Biochemist: The target is a DUF4440 domain-containing protein from an Acidobacteriota bacterium.

Target sequence: MIGSLILMMVLGFSPAAQAKSRPKTPQAAVRTFFTQLKTRQYASLYEFLPSQLQQQITREQLAQNLKRLESFIEIEKMDIARIQKKGEFAVIDTTIFGKLKRPLKIDNQDITDGRVTVQQYLFLENGQWKIATADNRTRDFFLKKHPDFKDQFQFSQPIFELKRDGKWVAMGGGREITKQTKESEFGVPPLGGQSFV

Starting minibinder: MNFEDLSPKELIFKKFPDPYPPLALILLALYNEVEKKAKEKGEKLSKKELLREAFKEMEKFYDEEQRKEIREFKKKFFR

Co-folded model of the target and the binder:
Amino acid sequence: MIGSLILMMVLGFSPAAQAKSRPKTPQAAVRTFFTQLKTRQYASLYEFLPSQLQQQITREQLAQNLKRLESFIEIEKMDIARIQKKGEFAVIDTTIFGKLKRPLKIDNQDITDGRVTVQQYLFLENGQWKIATADNRTRDFFLKKHPDFKDQFQFSQPIFELKRDGKWVAMGGGREITKQTKESEFGVPPLGGQSFV
Amino acid sequence: MNFEDLSPKELIFKKFPDPYPPLALILLALYNEVEKKAKEKGEKLSKKELLREAFKEMEKFYDEEQRKEIREFKKKFFR
């Protein structure tokens, strides 16, 4: 009797927790994921992983990996902008703000504030919205499995910025991003690669 | 594809083990700074040399426990 109760607590199979943690919209899933990430509920984030990745990584491994990030960054907030939903798929524009735990010295300035503007890809799996962009491996597998996904939505490239002199400045900037170069940023050479503008 | 066929951004984000995207961003920022300083000095450093210098700069900012994580990432990165 006591051993069964402990096992249910360890596995996280609480009917009340299950009901409360199942967001009904893709934007609610993204907000719940971010809240759990910010409040360091790393083991709970496992529920947002696609089932394929859940077969390759344990809840404990995920939590341990995410805990290592605490020493490098502090996540402050996430803004949701454009929401695109079509059937069992969604693309959500997000901006995640954070602070580096230790300043970077760039051009004799201490830089601590960063933000990432990035799209979250979501899909519905067994009644639950999963985040296909939870990590690079999950995103790459999702895109391979759903090759026409890119034809359904409006996409944008991720933008990584540091705050310098009170202004957000893109990192690694010096190369302009055009429609023709967006595809090469994901390690895939652009087919036809002839556009100049 | 080998190390020399990829741009610095492609290499950093392709080789970075999940879930370390923030470390990839920090490394890219430091790479760009090291590259800028090398060009100002007239130094011709290879991509591999620039990445090693960027990791060296990254280690300066962190304590010994954090450096252990950075060194483990570095080992996997250059493997």

Structural biologist: All structures and binding outcomes here are computed predictions, not measurements.

Biochemist: What does Phe13 to Trp do? In the binder's first helix, Phe13 rests against target Phe160.

Structural biologist: It brings a large predicted gain, and this design becomes the parent. The binder shifts, Trp13 meets target Val118 and Pro158, and binder Pro19 and Tyr20 pick up target Phe33, Ile73 and Ile75. Some contacts elsewhere go, but the larger ring probably seats the binder better on this hydrophobic surface.

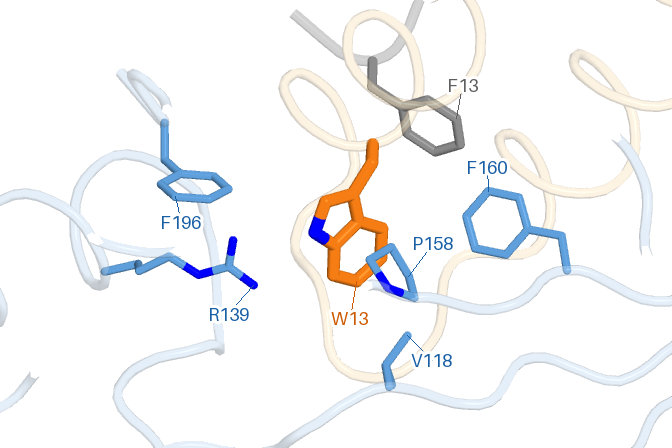
Phe13 to Trp, old side chain gray and new orange, with target Val118, Pro158 and Phe160 in blue. Each close-up shows one of several predicted models, with close polar atoms joined by dashes; a bond that most other predictions lack is treated as absent in the text.

Biochemist: And Pro22 to Ala with Glu69 to Ile? Pro22, in helix 2, touches target Leu69 and Ile73. Glu69, in helix 4, touches target Leu69 and Phe72 and pairs with Arg68.

Structural biologist: The modelled interface improves, and both are kept. Ala22 retains target Ile73, Ile69 lies against target Arg68 and Phe72, and binder Glu72 takes over the salt bridge. Either mutation could be responsible.

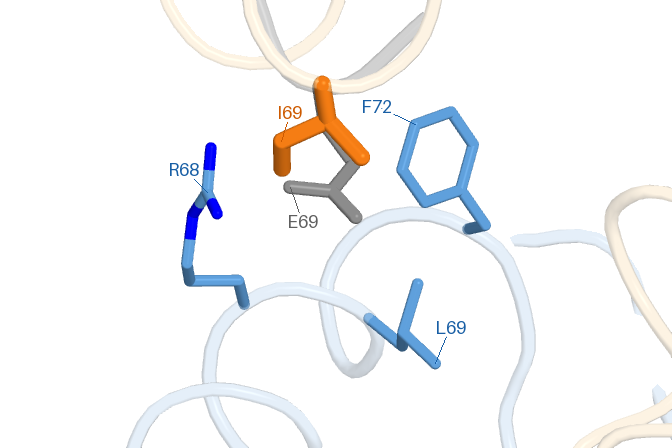
Glu69 to Ile, with target Arg68, Leu69 and Phe72.

Biochemist: What about Glu33 to Ser? This helix 2 glutamate touches target Ile106, near the similarly charged Asp107.

Structural biologist: It is predicted to impair binding, so the parent stays. Ser33 hydrogen-bonds to target Asp107 but leaves Ile106, and binder Ile26 and Phe61 lose contacts. Those losses may outweigh the relief from repulsion.

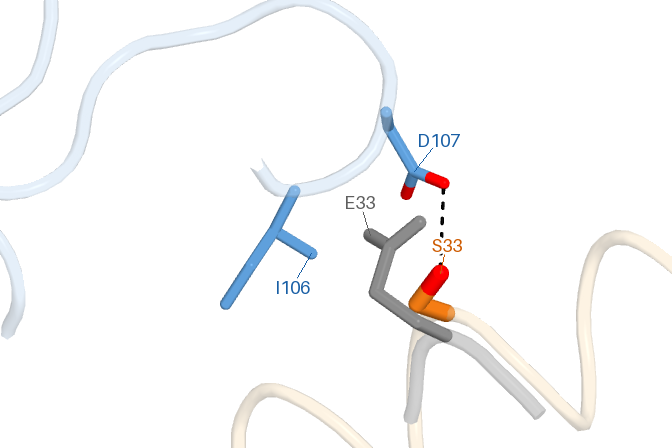
Glu33 to Ser, with target Ile106 and Asp107.

Biochemist: Pro19 to Ser? That loop proline sits against target Phe33 and Leu37.

Structural biologist: This design is expected to be a weaker binder and is dropped. Ser19 finds no stable partner, the binder moves, and its Tyr20 leaves target Ile73 and Ile75. Proline probably supplies both nonpolar contact and loop shape.

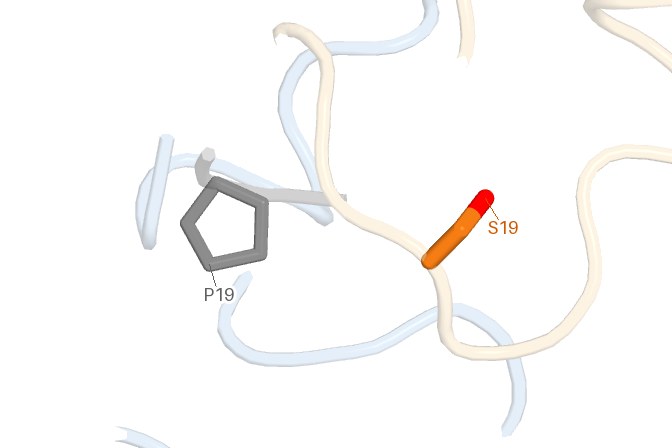
Pro19 to Ser, with the old binder overlaid on the new pose.

Biochemist: How about Lys9 to Asp with Lys14 to Glu, in helix 1? Lys9 hydrogen-bonds to the backbone of target Pro158, and Lys14's backbone to target Asn136 and Arg139.

Structural biologist: The pair is predicted to be neutral and is not kept. Asp9 trades its hydrogen bond for contact with target Phe160, while Glu14 forms a salt bridge with target Arg139 but approaches Asp140. Gains and costs may cancel.

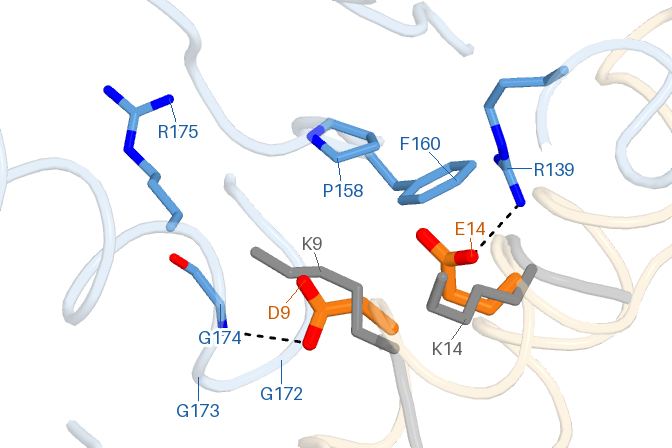
Lys9 to Asp and Lys14 to Glu, with target Arg139, Pro158 and Phe160.

Biochemist: Pro17 to Lys with Ala22 to Asp? Loop residue Pro17 grazes target Asp135 and Asn136, and Ala22 touches target Ile73.

Structural biologist: The modelled interface deteriorates sharply, and the parent stands. Lys17 only brushes target Asn136, Asp22 remains against target Ile73, and binder Pro19 and Tyr20 lose contacts. A carboxylate against hydrocarbon is plausibly costly, though removing the proline may also matter.

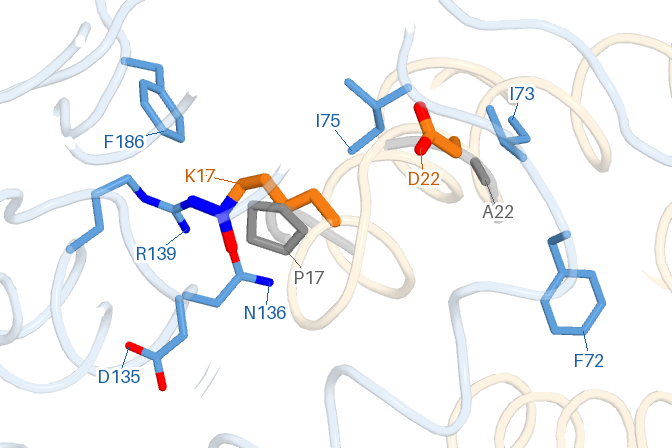
Pro17 to Lys and Ala22 to Asp, with target Ile73, Asp135 and Asn136.

Biochemist: What of Ser7 to Lys, at a loop position with no lasting target contact?

Structural biologist: A large predicted loss rules it out. Lys7 has no stable partner either, yet the binder shifts and its Pro19 leaves target Phe33. The contacts don't explain so large an effect.

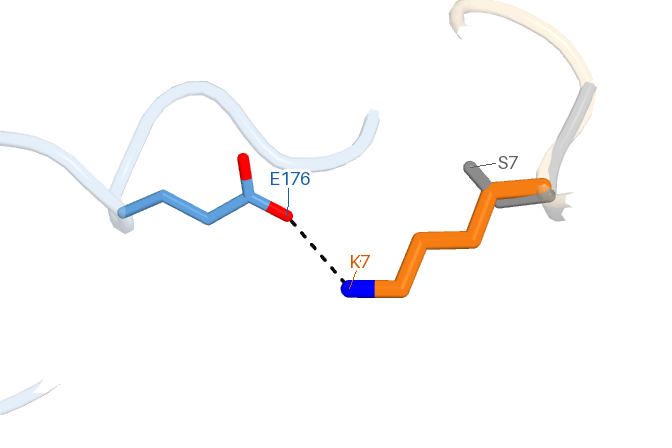
Ser7 to Lys, with target Glu176.

Biochemist: Lys36 to Pro? In helix 2, Lys36 forms a salt bridge with target Asp107.

Structural biologist: That is predicted to be deleterious and is discarded. The bridge disappears with nothing replacing it, and proline may also distort the helix.

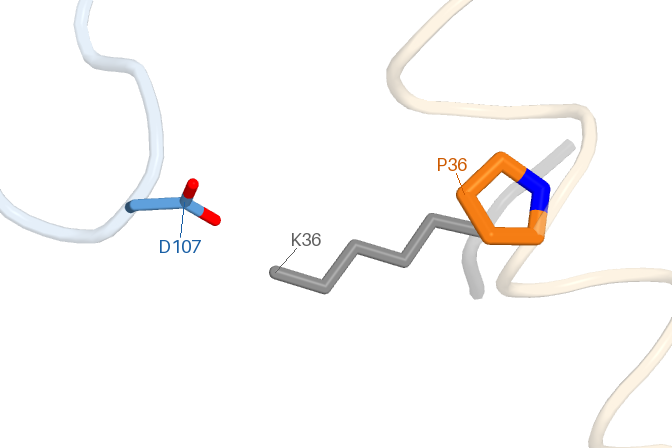
Lys36 to Pro, with target Asp107.

Biochemist: And Glu10 to Leu with Pro19 to Leu? Glu10, in helix 1, skims target Gln157, while Pro19 contacts target Phe33 and Leu37.

Structural biologist: Predicted binding is about unchanged, so neither is kept. In a shifted pose, Leu10 lies against target Gln157 and Pro158, while Leu19 disengages. The added packing may offset losing the proline.

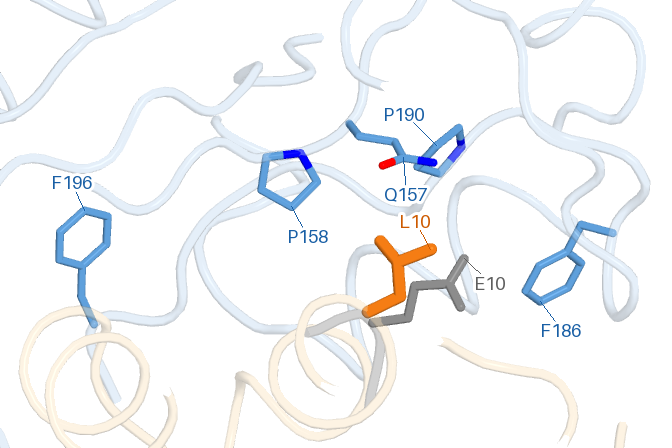
Glu10 to Leu, with target Gln157 and Pro158.

Biochemist: Leu25 to Arg? From helix 2, Leu25 contacts target Gly114, Val116, Phe160, Leu162 and Met171.

Structural biologist: This is expected to be a much weaker binder, and Leu25 stays. Arg25 touches target Phe160 and Gln194, the binder moves, and its Trp13 loses target Val118 and Pro158. This hydrophobic patch probably cannot accommodate a long, charged side chain.

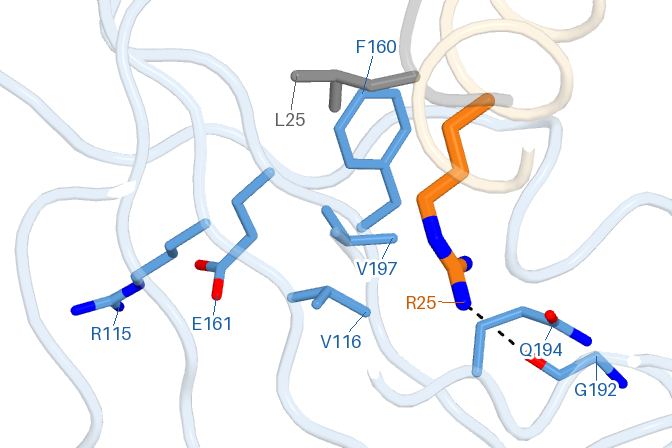
Leu25 to Arg, with target Val116, Phe160 and Gln194.

Biochemist: What happens with Pro21 to Gln, where the binder loop meets target Val116?

Structural biologist: The modelled interface deteriorates, so the proline remains. Gln21 still touches target Val116, leaving no explanation in the contacts. Lost loop rigidity is one possibility.

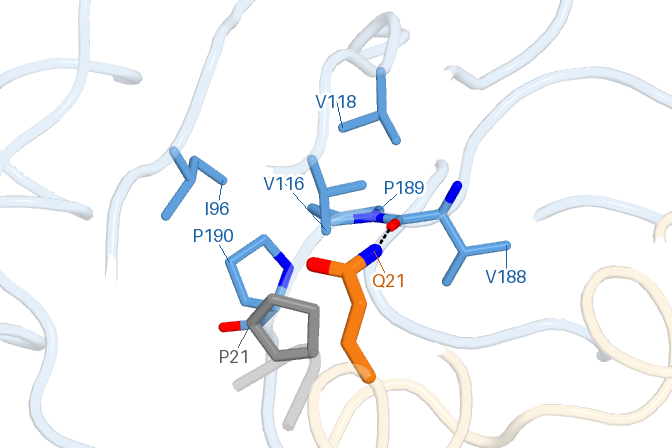
Pro21 to Gln, with target Ile96, Val116 and Val118.

Biochemist: Phe16 to Leu? That loop residue has no consistent contact with the target.

Structural biologist: It is predicted to be beneficial and joins the parent. Leu16 rests on target Asp135 and makes a backbone-to-backbone hydrogen bond with Asn136. Binder Lys14 gives up its own bond to that asparagine and reaches target Phe196. The smaller side chain may let the loop settle closer.

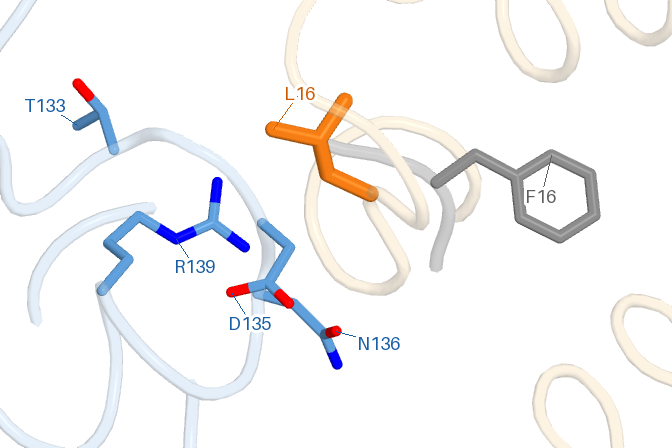
Phe16 to Leu, with target Asp135 and Asn136.

Biochemist: How about Asp18 to Lys? In the same loop, Asp18 touches target Leu69.

Structural biologist: It is a predicted loss and is set aside. Lys18 contacts target Thr133 and forms a salt bridge with Asp135, but the binder shifts, breaking the backbone bonds from its Lys14 and Leu16. The new charge pair apparently doesn't repay that.

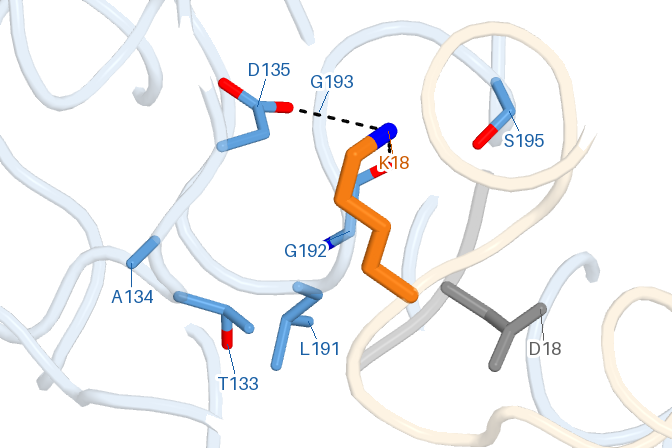
Asp18 to Lys, with target Thr133 and Asp135.

Biochemist: Gln66 to Ala? This helix 4 glutamine hydrogen-bonds to target Ser71, both backbone and side chain, and touches Phe72.

Structural biologist: The mutation is predicted to impair binding and is not kept. Ala66 retains target Phe72, but a methyl group cannot make those bonds. They probably help position the binder, which now shifts and also loses the Lys14 and Leu16 backbone bonds.

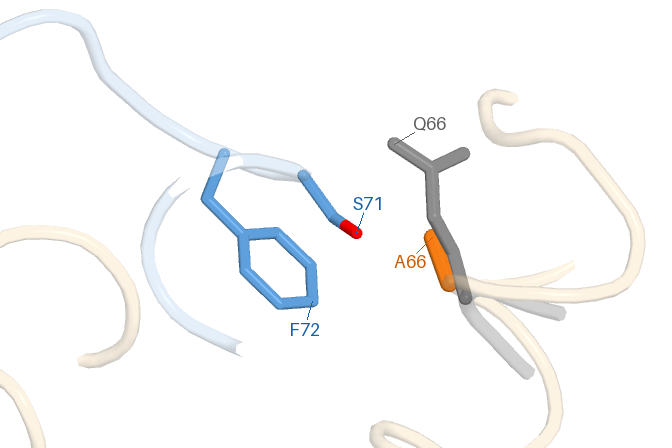
Gln66 to Ala, with target Ser71 and Phe72.

Biochemist: And Lys9 to Asp alone? Here Lys9 bonds to the backbone of target Pro158 and lies against Phe160.

Structural biologist: The predicted loss is large, so Lys9 stays. The binder docks differently, with Asp9 near target Asp107, a like charge. Losing the lysine's contacts may contribute, but this mutation was tolerated alongside Glu14 in an earlier parent, so its cost seems to depend on context.

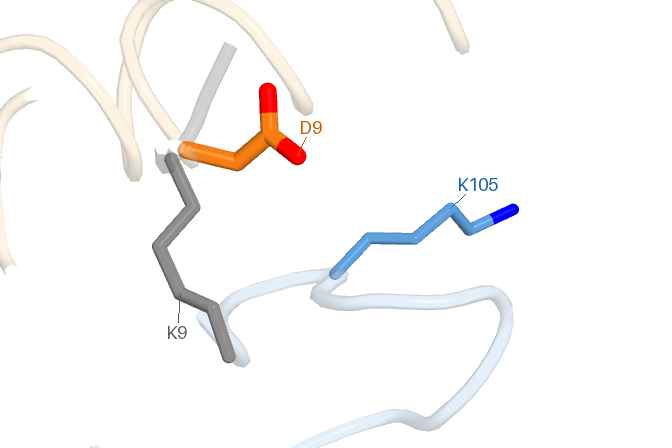
Lys9 to Asp, with target Lys105 and the old binder overlaid on the new pose.

Biochemist: Asp18 to Lys together with Gln66 to Ala? Asp18 touches target Leu69, and Gln66 target Ser71 and Phe72.

Structural biologist: The combination is predicted to be strongly deleterious and is dropped. In the shifted pose, Lys18 has no steady partner, Ala66 keeps only target Phe72, and the Lys14 and Leu16 backbone bonds break again. The individual costs appear to accumulate.

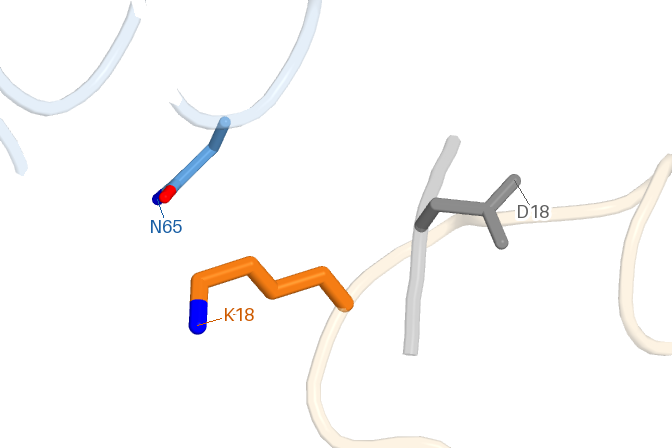
Asp18 to Lys, with target Asn65 and the old binder overlaid on the new pose.

Biochemist: Phe61 to Gln? In helix 3, Phe61 covers target Arg102, Pro103 and Leu104, and its backbone bonds to that arginine.

Structural biologist: A weaker binder is expected, so the parent stands. Gln61 instead touches target Lys105 and bonds to its backbone, while the binder shifts and loses those same Lys14 and Leu16 bonds. A broad ring probably suits this stretch better than an amide.

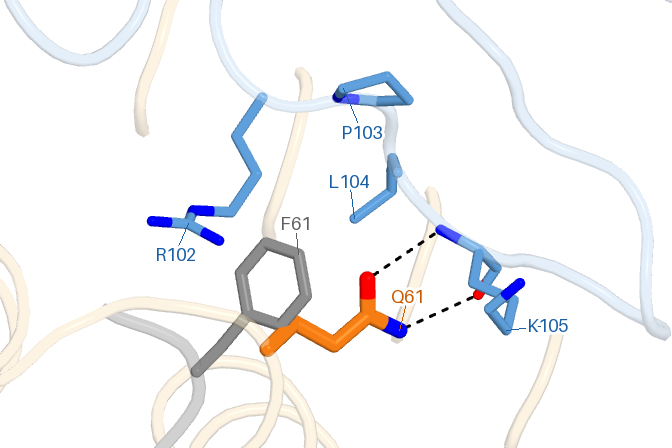
Phe61 to Gln, with target Arg102, Pro103, Leu104 and Lys105.

Biochemist: What about Lys14 to Glu alone? Lys14 touches target Phe196 and Val197, and its backbone bonds to target Arg139.

Structural biologist: The modelled interface deteriorates, and Lys14 stays. Glu14 keeps the backbone bond but loses both nonpolar contacts, without the salt bridge seen in the earlier pair. In this parent, lysine's longer hydrocarbon stem may be what counts.

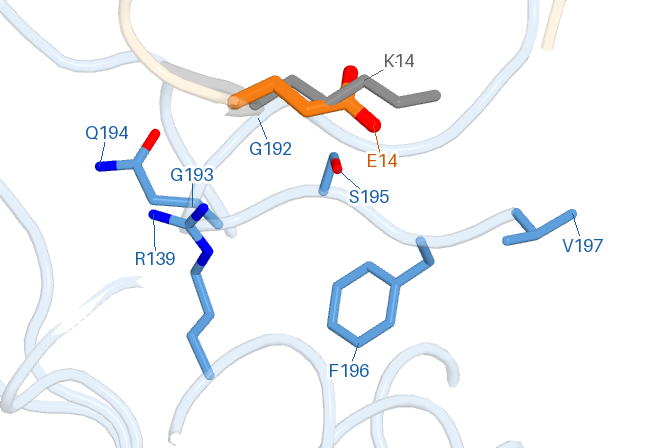
Lys14 to Glu, with target Arg139, Phe196 and Val197.

Biochemist: Which design is best overall?

Structural biologist: The one carrying Phe13 to Trp, Phe16 to Leu, Pro22 to Ala and Glu69 to Ile. It has a confidently modelled interface and is expected to be a much stronger binder than the start.

Its sequence: MNFEDLSPKELIWKKLPDPYPALALILLALYNEVEKKAKEKGEKLSKKELLREAFKEMEKFYDEEQRKIIREFKKKFFR

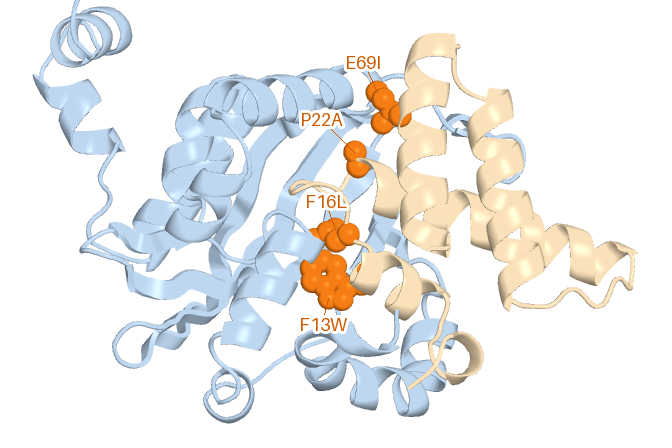
The final complex, target pale blue and binder pale orange, with side chains that differ from the start as orange spheres.

Biochemist: So what does this target want from a binder?

Structural biologist: The predictions favor a hydrophobic center: tryptophan at binder position 13 against target Val118 and Pro158, leucine at 25 by target Val116 and Phe160, and an aromatic ring at 61 over target Pro103. In the binder loop, they favor leucine at 16 and prolines at 19 and 21. Between those prolines, Tyr20 contacts target Ile73 and Ile75, though no mutation tests it.

Around that center, they favor binder Gln66 bonding to target Ser71, Lys36 pairing with target Asp107, and keeping binder Lys9, Lys14 and Glu33. They disfavor arginine at 25, lysine at 7 or 18, proline at 36 and, less certainly, aspartate at 22. A new salt bridge or hydrogen bond brings no predicted gain here when it costs the packing and backbone bonds that appear to seat the binder.